The starting design was a nanobody that sat against a largely helical patch of its target, an actinomycete nucleotidyl transferase of the AbiEii toxin family from a type IV toxin-antitoxin system.

Target sequence: MPNLPDHHRRLLADALTAGQPFGLALMGGYAVQAHGIVHRPSQDLDFATEHPAAMSQIIEHVTRSLSERGWHVSVIDIAPLKARFLATDPATGSACEVDLLKEVLWRPPALLDIGPVLDLDDLMGTKVRALGDRGLARDAIDVHAARHRYSTAELESLAARRPEEFDLQELHDRLESLEWISDMEFEAYGLDTAAITELRNWAQDWLDDLAQRLAEPYAEPDE

Starting design: EVQLLESGGGEVQPGGSLRLSCAASGFTFSRYSLSWYRQAPGKQREWVSVILSRGLTHYAESVKGRFTISRDNAKNTLYLQMSSLRAEDTAVYYCVRHNRPSARRPNNPNNYWGQGTLVTVKP

Here is the predicted structure of the unmutated complex.
């Protein structure tokens, strides 16, 4: 993975080791890169678990294990389904935020060179949900990067496998919103003008298809 | 027939506030995204803000934190609340209805424009 800084690489390895009793697997932006789907910078590490233990028990074990490995760890937040901490390498002062998430996985994690990573189907389901929930440039980039592997219907199906509450109307609204995200936000991830145009056309095609399936009328006197 | 009628413009001191309104008719208001654009004398028209059919908003960087776009679908009215006004905000402000996102949306050939309302921020 060419966009993985050395301190993120070491933290990733240590976190997967620390989280092995809980079945931690890499997810998020670095996981999409680990599958070779996209090459873009990422800033945070995200890990998923299906383990039934309370999140407080999981983060206590993981952070203690990381501290034993030389990391300075500061817990930022603990909630039942998500925890966040900051890991700092005291030798360099470099820091990285780490999220732990309780997830329902349909497939076992893939074992890649870097360690356990969400299976690509489960990973893409989470990315489509992120696109529908927040619609950031990086969410669109990651989902678009998978367009040759999955149709938009397949992407919707992968998102729908997760617990109910996948709302196609929200996905529609976020795809519409992409038109209003500036080119600079995409350029920050290394896309040139041609790549941005292609992504916007892909998103527009998906938006048009969703709008038809949601039975929204397009017939106005002028249209 | 699509009609967009802006109001609420006027003169204001720097740091002051104004609320613009756009009364819309001739289409199903709740189904369309709407924008404010502005044109200062001698300048090109520039986009100010958009509100999507279901309420998501975006702002030009020059107005973020100072302007708030909103809509009242029951009254078929688009609003722009402007605060902390500056001399560079002096312009004619236009209400714009965008084309709906449908199969193969053309580049802005179906945008509809109001006649505009003048905002003057006095020195």
């Amino acid at each position: 993975m060419p966009n993985l800084p050395d301190h993120h690489r070491r933290l990733l390895a240590d976190a997967l080791t620390a989280g092995q009793p809980f079945g931690l697997a890499l997810m998020g932006g670095y996981a999409v890169q680990a599958h070779g789907i996209v090459h873009r910078p990422s800033q945070d590490l995200d890990f998923a678990t299906e383990h039934p233990a309370a999140m407080s028990q999981i983060i206590e074990h993981v952070t203690r294990s990381l501290s034993e490995r030389g990391w300075h760890v500061s817990v930022i937040d603990i909630a039942p389904l998500k925890a966040r901490f900051l890991a700092t390498d005291p030798a360099t002062g470099s820091a990285c935020e780490v999220d732990l998430l309780k997830e329902v996985l349909w497939r076992p994690p893939a074992l890649l060179d870097i360690g356990p990573v969400l299976d690509l189907d489960d990973l893409m389901g989470t990315k489509v949900r992120a696109l529908g929930d927040r619609g950031l440039a990086r969410d669109a980039i990651d989902v678009h990067a998978a367009r040759h592997r999955y149709s938009t219907a397949e992407l919707e199906s992968l998102a729908a496998r997760r617990p109910e509450e996948f709302d196609l109307q929200e996905l529609h609204d976020r795809l519409e919103s992409l038109e209003w995200i500036s080119d600079m936000e995409f350029e920050a991830y290394g896309l040139d003008t041609a790549a941005i145009t292609e992504l916007r056309n892909w998103a527009q095609d998906w938006l048009d298809d969703l709008a038809q399936r949601l039975a929204e009328p397009y017939a106005e006197p002028d249209e | 027939e699509v009609q967009l009628l802006e109001s609420g413009g006027g003169e204001v001191q720097p740091g002051g506030s104004l609320r613009l309104s756009c009364a819309a008719s001739g289409f199903t208001f709740s189904r369309y995204s709407l924008s404010w654009y502005r044109q200062a004398p001698g300048k090109q028209r520039e986009w100010v803000s958009v509100i999507l059919s279901r309420g998501l908003t975006h702002y030009a960087e020059s107005v973020k934190g100072r302007f708030t776009i909103s809509r009242d679908n029951a009254k078929n009215t688009l609003y722009l609340q402007m605060s902390s006004l500056r001399a560079e905000d002096t312009a004619v402000y236009y209400c714009v209805r965008h084309n709906r996102p449908s199969a193969r949306r053309p580049n802005n050939p179906n945008n509809y424009w109001g006649q505009g309302t003048l905002v003057t921020v006095k020195p």

Every verdict on binding here came from a computed assessment of a predicted structure, and nothing was measured. Residues are numbered sequentially along each chain, without an antibody numbering scheme.

The binder's Trp47, Val50, His58 and His98 gathered around the target's Trp180. In CDR2, Leu52 lay against target Glu176 and Ser177, Leu56 lay against Asp173 and Arg174, and Arg54 formed a salt bridge with Asp173. Ser33 of CDR1 hydrogen-bonded to target Glu176. In CDR3, Arg100 rested on the target's loop residue Tyr218, and Pro101 on its Glu176 and Leu207. Each step was built on and compared with the best design so far, called the reference.

Taken as a pair, S102P/A103L appeared neutral for predicted binding, and the start remained the reference. In CDR3, Ser102 had grazed target Gln204 and Ala103 had no regular partner. The proline only brushed target Tyr218 and the leucine Asp208, while binder His58 added packing against Ser177. The more hydrophobic side chains probably buried too little surface to matter.

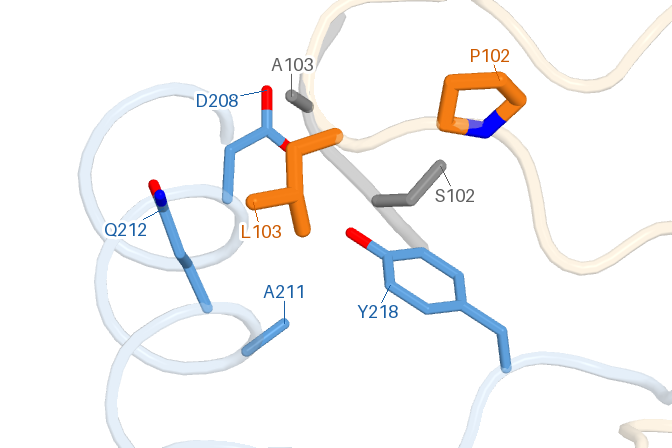
S102P/A103L near target Asp208, Ala211, Gln212 and Tyr218, with old side chains in gray, new ones in orange and target residues in blue. Only one of the repeated predictions is pictured each time, with dashes for its possible hydrogen bonds; the text counts only contacts that most of the models share.

H98W amounted to a large downgrade to predicted binding. His98 of CDR3 had lain against target Trp180, and with tryptophan there the binder could not be placed reliably. The space beside Trp180 may have suited a single ring but not the bulkier indole.

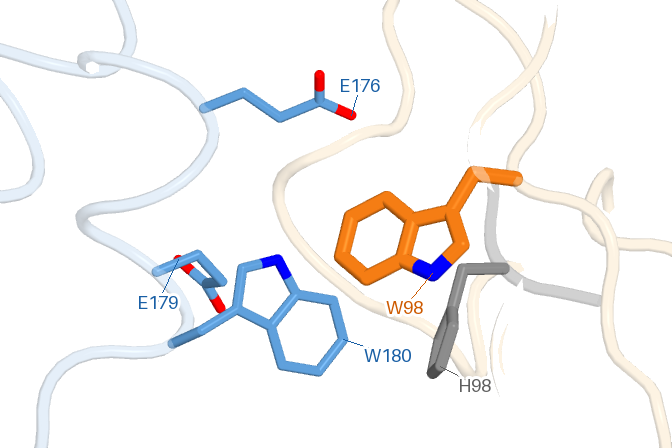
H98W beside target Glu176, Glu179 and Trp180.

The next step was S33G/R97E, and modelled binding worsened. Glycine lacked the hydroxyl through which binder Ser33 had bonded to target Glu176, while position 97 in CDR3 made no lasting contact with either charge. The binder shifted, and its Ser102 gained a hydrogen bond to target Gln204. The lost bond was a plausible cause, though an indirect effect of the charge reversal could not be excluded.

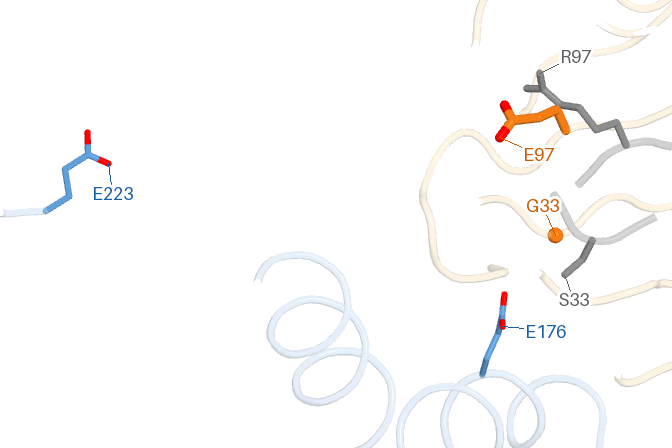
S33G/R97E with target Glu176 and Glu223.

Predicted binding under A103P was impaired. Neither residue at this CDR3 position held a contact with the target, so the contacts offered no explanation. Proline may have restricted the loop's backbone unfavorably.

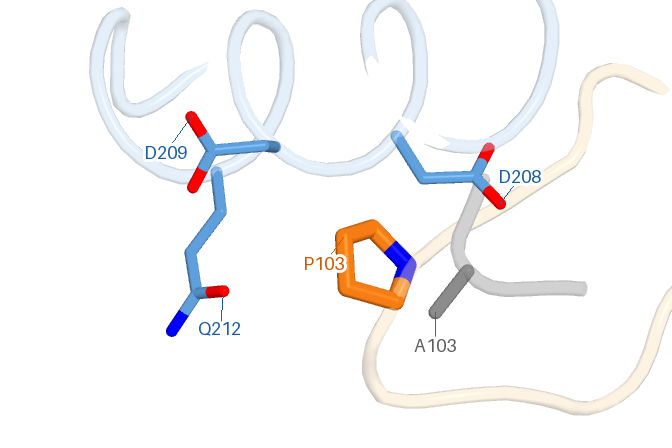
A103P with target Asp208, Asp209 and Gln212.

With V50Q in place, the target was predicted to be engaged far worse than by the reference. Binder Val50 had packed against target Trp180, and the variant had no dependable binding position. A longer, polar amide was probably a poor substitute for a compact hydrophobic group beside that ring.

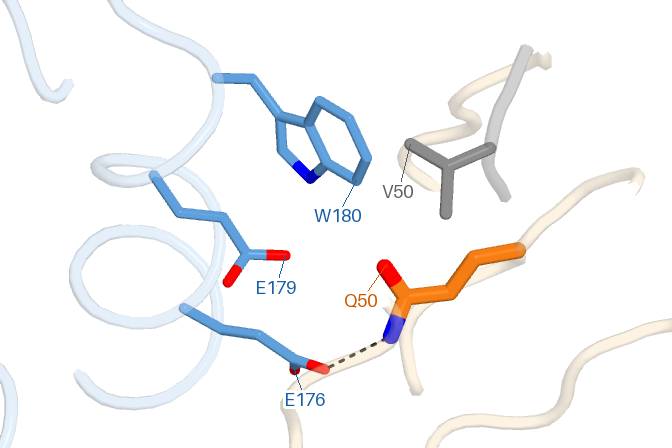
V50Q with target Glu176, Glu179 and Trp180.

Taken together, L52Y/S53R appeared to disfavor binding strongly in the prediction. In CDR2, Leu52 had covered target Glu176 and Ser177, while Ser53 had only skimmed Glu176. No convincing complex emerged afterwards. Crowding against the helix by larger side chains was a reasonable guess, but neither change was tested alone.

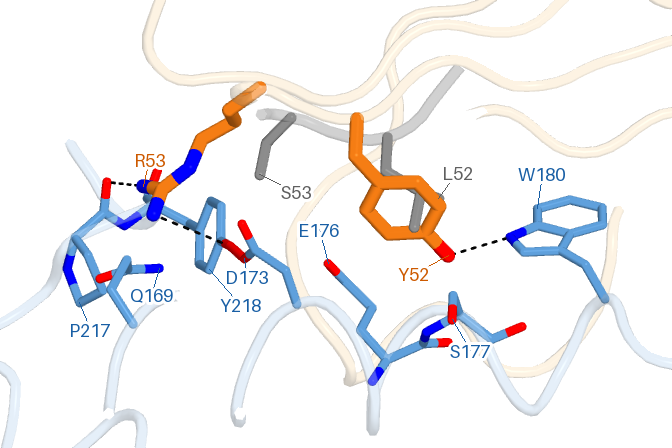
L52Y/S53R with target residues including Asp173, Glu176, Ser177 and Trp180.

L56H was a downgrade to modelled binding. Binder Leu56 had spanned target Asp173 and Arg174, whereas histidine kept only the Arg174 contact and hydrogen-bonded to Glu170. The binder moved, and its Arg54 picked up salt bridges to target Asp167 and Glu170. These new polar contacts apparently did not make up for the original fit.

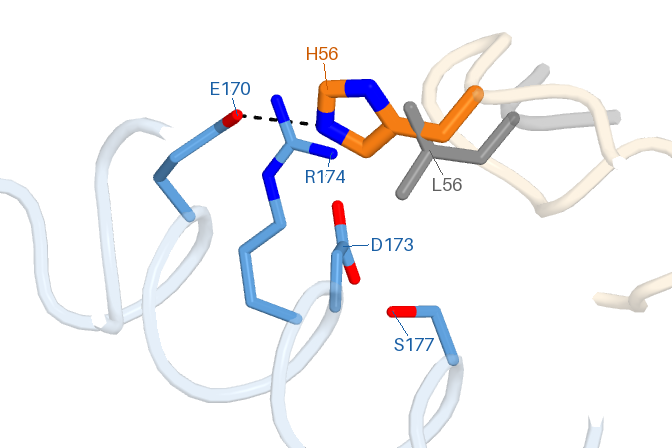
L56H with target Glu170, Asp173, Arg174 and Ser177.

For L56F, the computed consequence was weaker binding. Phenylalanine lay against target Asp173 and Arg174 just as leucine had, and binder Arg31 gained a contact with target Glu216, so the contacts did not account for the decline. Together with the histidine result, it suggested that a flat ring suited this spot less well than leucine.

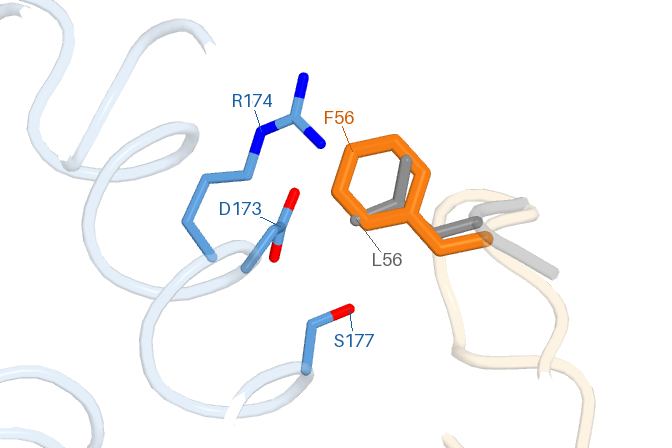
L56F with target Asp173, Arg174 and Ser177.

Binding under L56I/R100S was predicted to be impaired. Isoleucine kept leucine's partners and added target Ser177, but serine gave up the contact that binder Arg100 had made with Tyr218. The binder settled differently, with its Ala103 and Pro106 against target Trp180 and the Ala103 backbone bonded to Glu176. Losing the long arginine may have been the cost, although isoleucine's different branching could also have contributed.

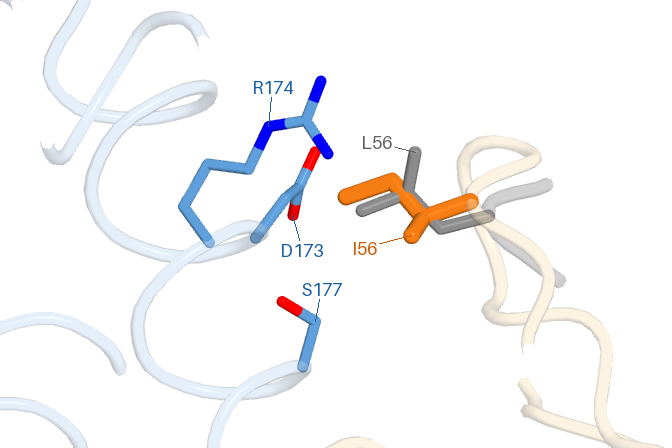
L56I with target Asp173, Arg174 and Ser177.

With R54F/P101A in place, modelled engagement of the target fell far below the reference, and no reliable arrangement was found. Binder Arg54 had touched target Gln169 and paired with Asp173, a salt bridge that phenylalanine could not form. Pro101 had rested on target Glu176 and Leu207, and alanine offered less surface and less rigidity. Either loss could have been responsible.

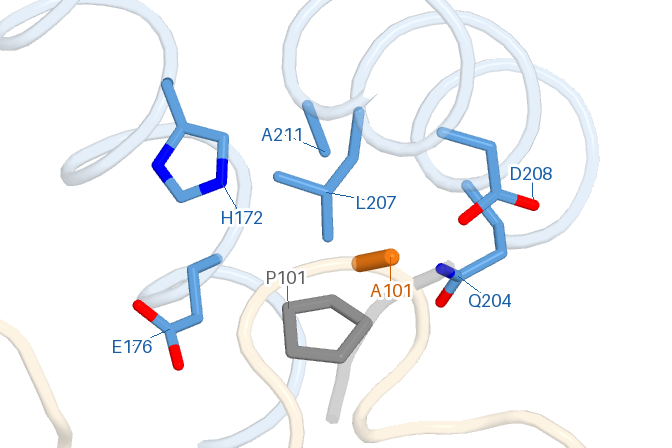
P101A with target residues including His172, Glu176 and Leu207.

Considered as a pair, R31L/R105K appeared neutral for computed binding and was not carried forward. In CDR1, leucine packed against target Pro217, which arginine had scarcely reached. In CDR3, lysine lost the faint contact of Arg105 with target Glu179. Both effects may have been small, or they may have cancelled.

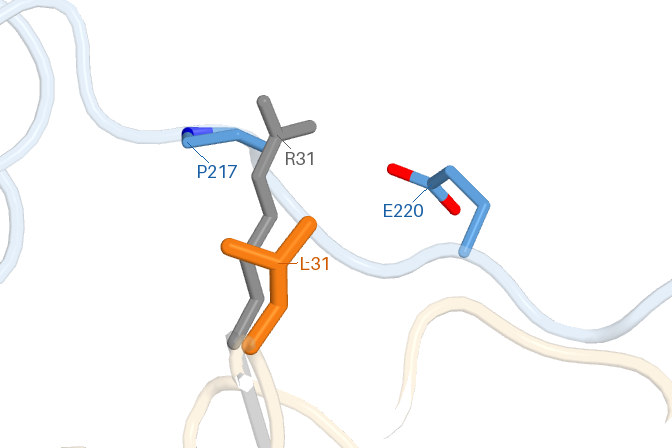
R31L with target Pro217 and Glu220.

T28R/H58D came out as a severe downgrade to predicted binding, leaving the binder's placement uncertain. Thr28 of CDR1 had no stable partner, whereas His58 of CDR2 had hydrogen-bonded to target Ser177 and leaned on Trp180. Trading that ring for a negative charge near an acidic helix seemed the likelier cause, though the step did not separate the two changes.

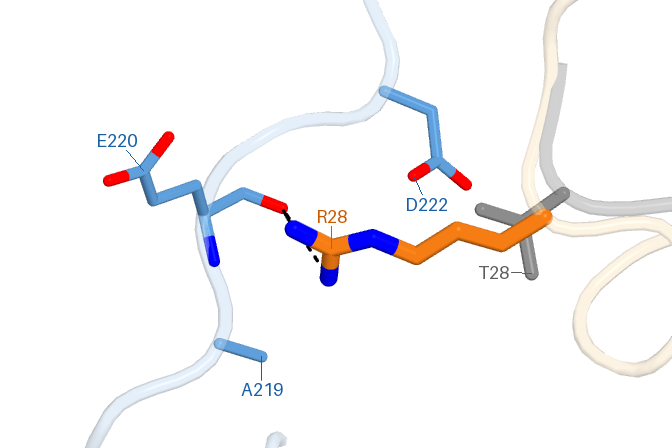
T28R with target Ala219, Glu220 and Asp222.

Next came N99L/S102R, and predicted binding improved, making this variant the reference. In CDR3, Asn99 had made no consistent contact, but leucine lay along the target's Pro217, Tyr218 and Ala219, a stretch of loop suited to a hydrophobic partner. Arg102 replaced serine's glancing contact with target Gln204 by a hydrogen bond to Asn201.

The binder also shifted and held more of that loop. Its Arg31 bonded to the backbone of target Ala215, Tyr32 met Pro217, and Arg100 formed a backbone-to-backbone hydrogen bond with Ala219. This broader hold plausibly explained the gain, with the credit belonging to the pair.

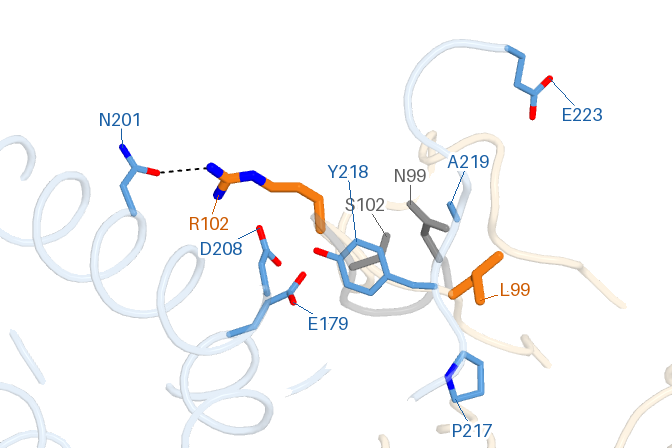
N99L/S102R with target residues including Asn201, Pro217, Tyr218 and Ala219.

Under V50E/L56N, computed binding was greatly impaired relative to the new reference, and no trustworthy complex resulted. Binder Val50 had supported target Trp180, and Leu56 had covered Asp173 and Arg174. Making one charged and the other polar probably spoiled that packing, in line with the earlier single changes at both positions.

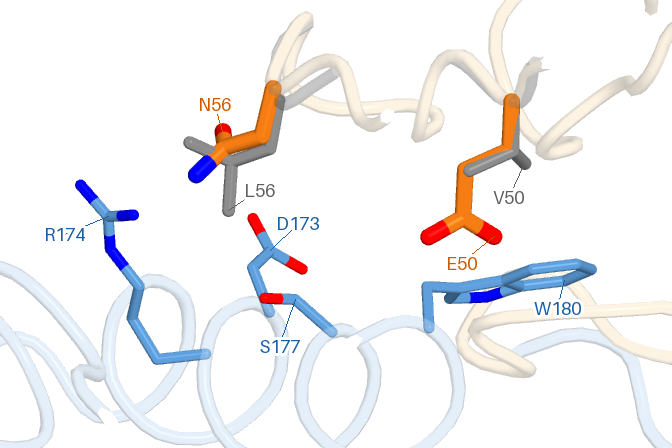
V50E/L56N laid onto the earlier design's pose, with target Asp173, Arg174, Ser177 and Trp180.

With R31H/R100I in place, the target was expected to be held far less well than by the reference. Binder Arg31 had engaged target Ala215 and Pro217. Arg100 had formed salt bridges with target Glu176 and Glu216, bonded to the backbone of Pro217 and Ala219, and lain on Tyr218. Histidine merely grazed target Asp222, and isoleucine Asp208.

As the binder moved, its Tyr32 and Leu99 left target Pro217 and His98 left Trp180. Its Pro101 returned to Glu176 and Leu207, and Arg54 paired with Asp167. Isoleucine's inability to bridge helix and loop was a likely cause, though the share of R31H was unknown.

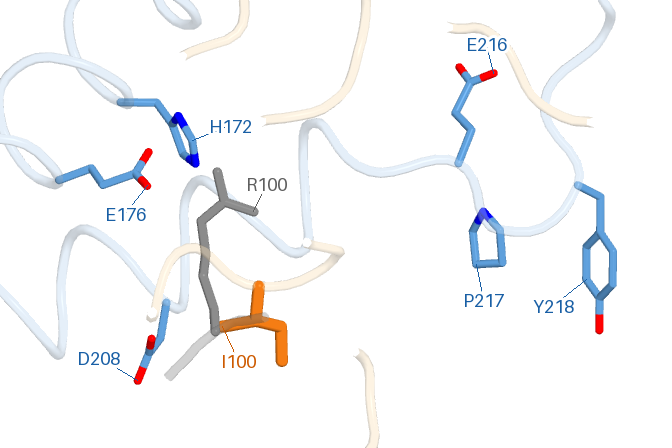
R100I with target residues including Glu176, Glu216, Pro217 and Tyr218.

P101L represented a large downgrade to modelled binding. In the reference, binder Pro101 sat against target Tyr218, while leucine only skirted Gln204 and Asp208. Binder Arg31 lost its bond to Ala215, and Tyr32 and Leu99 lost Pro217, although Tyr112 gained a hydrogen bond to target Glu223. Proline's rigid ring may have shaped CDR3 so that its neighbors could reach the target loop.

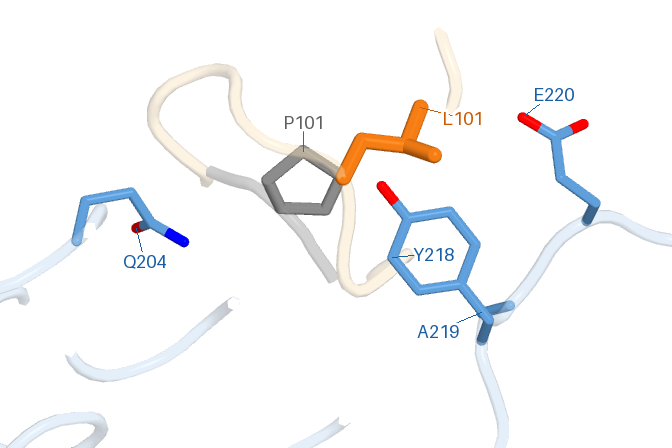
P101L with target Gln204, Tyr218, Ala219 and Glu220.

For R105D, the predicted consequence was better binding, and the change was kept. Binder Arg105 had only brushed target Glu179, and aspartate had no regular partner, so direct contacts did not explain the gain. An effect on the conformation of the arginine-rich CDR3 was one possibility.

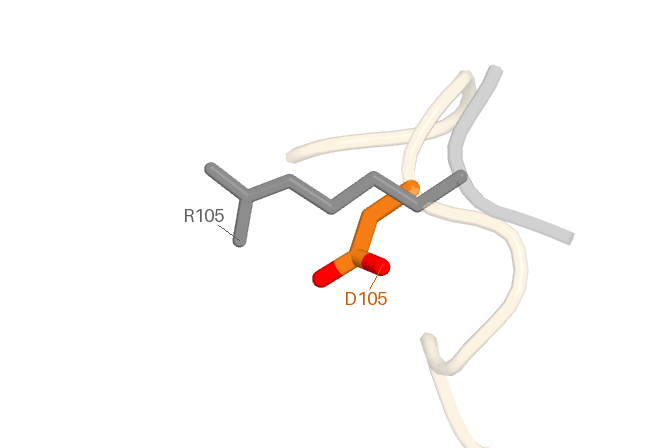
R105D, with no target residue close enough to be drawn.

The best design overall carried N99L/S102R/R105D. It was predicted to bind far better than the start, and its interface was modelled with confidence.

Final design: EVQLLESGGGEVQPGGSLRLSCAASGFTFSRYSLSWYRQAPGKQREWVSVILSRGLTHYAESVKGRFTISRDNAKNTLYLQMSSLRAEDTAVYYCVRHLRPRARDPNNPNNYWGQGTLVTVKP

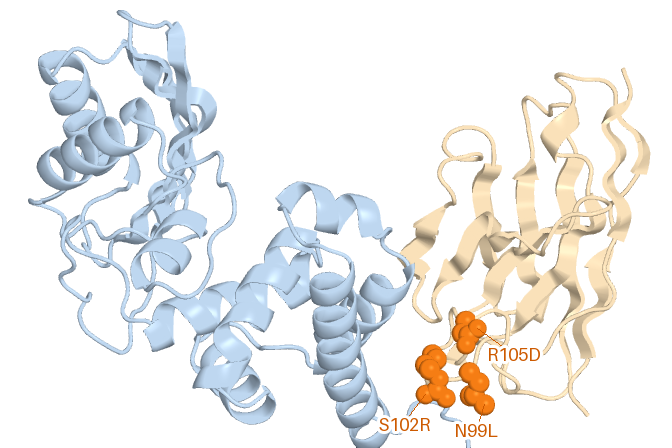
The whole final complex, with the target in pale blue, the binder in pale orange and the side chains that differ from the start as orange spheres.

The predictions favored a binder that held both the target's helical surface from Gln169 to Trp180 and its loop from Ala215 to Ala219. Around Trp180, that meant binder Trp47, a compact hydrophobic Val50, and histidines at 58 and 98, joined in the final model by Arg104. Along the helix, it meant leucines at 52 and 56, a small hydrogen-bonding side chain at 33 for target Glu176, and a positive Arg54 for Asp173. On the loop, the favored arrangement had hydrophobic Leu99, a long Arg100 reaching back to target Glu176, and rigid Pro101, supported by Arg31 and Tyr32. Several of these preferences rested on paired changes, and Trp47, Tyr32 and Arg104 were never varied.

The predictions argued against extra bulk at binder position 98, polar residues at 50, aromatic rings at 56, replacing Pro101, and proline at 103. Paired changes that removed Ser33, Leu52, Arg54, His58 or Arg100 also fared poorly. The predicted gains came from CDR3 positions that had made little or no contact, changed while the established packing on the helix was left intact.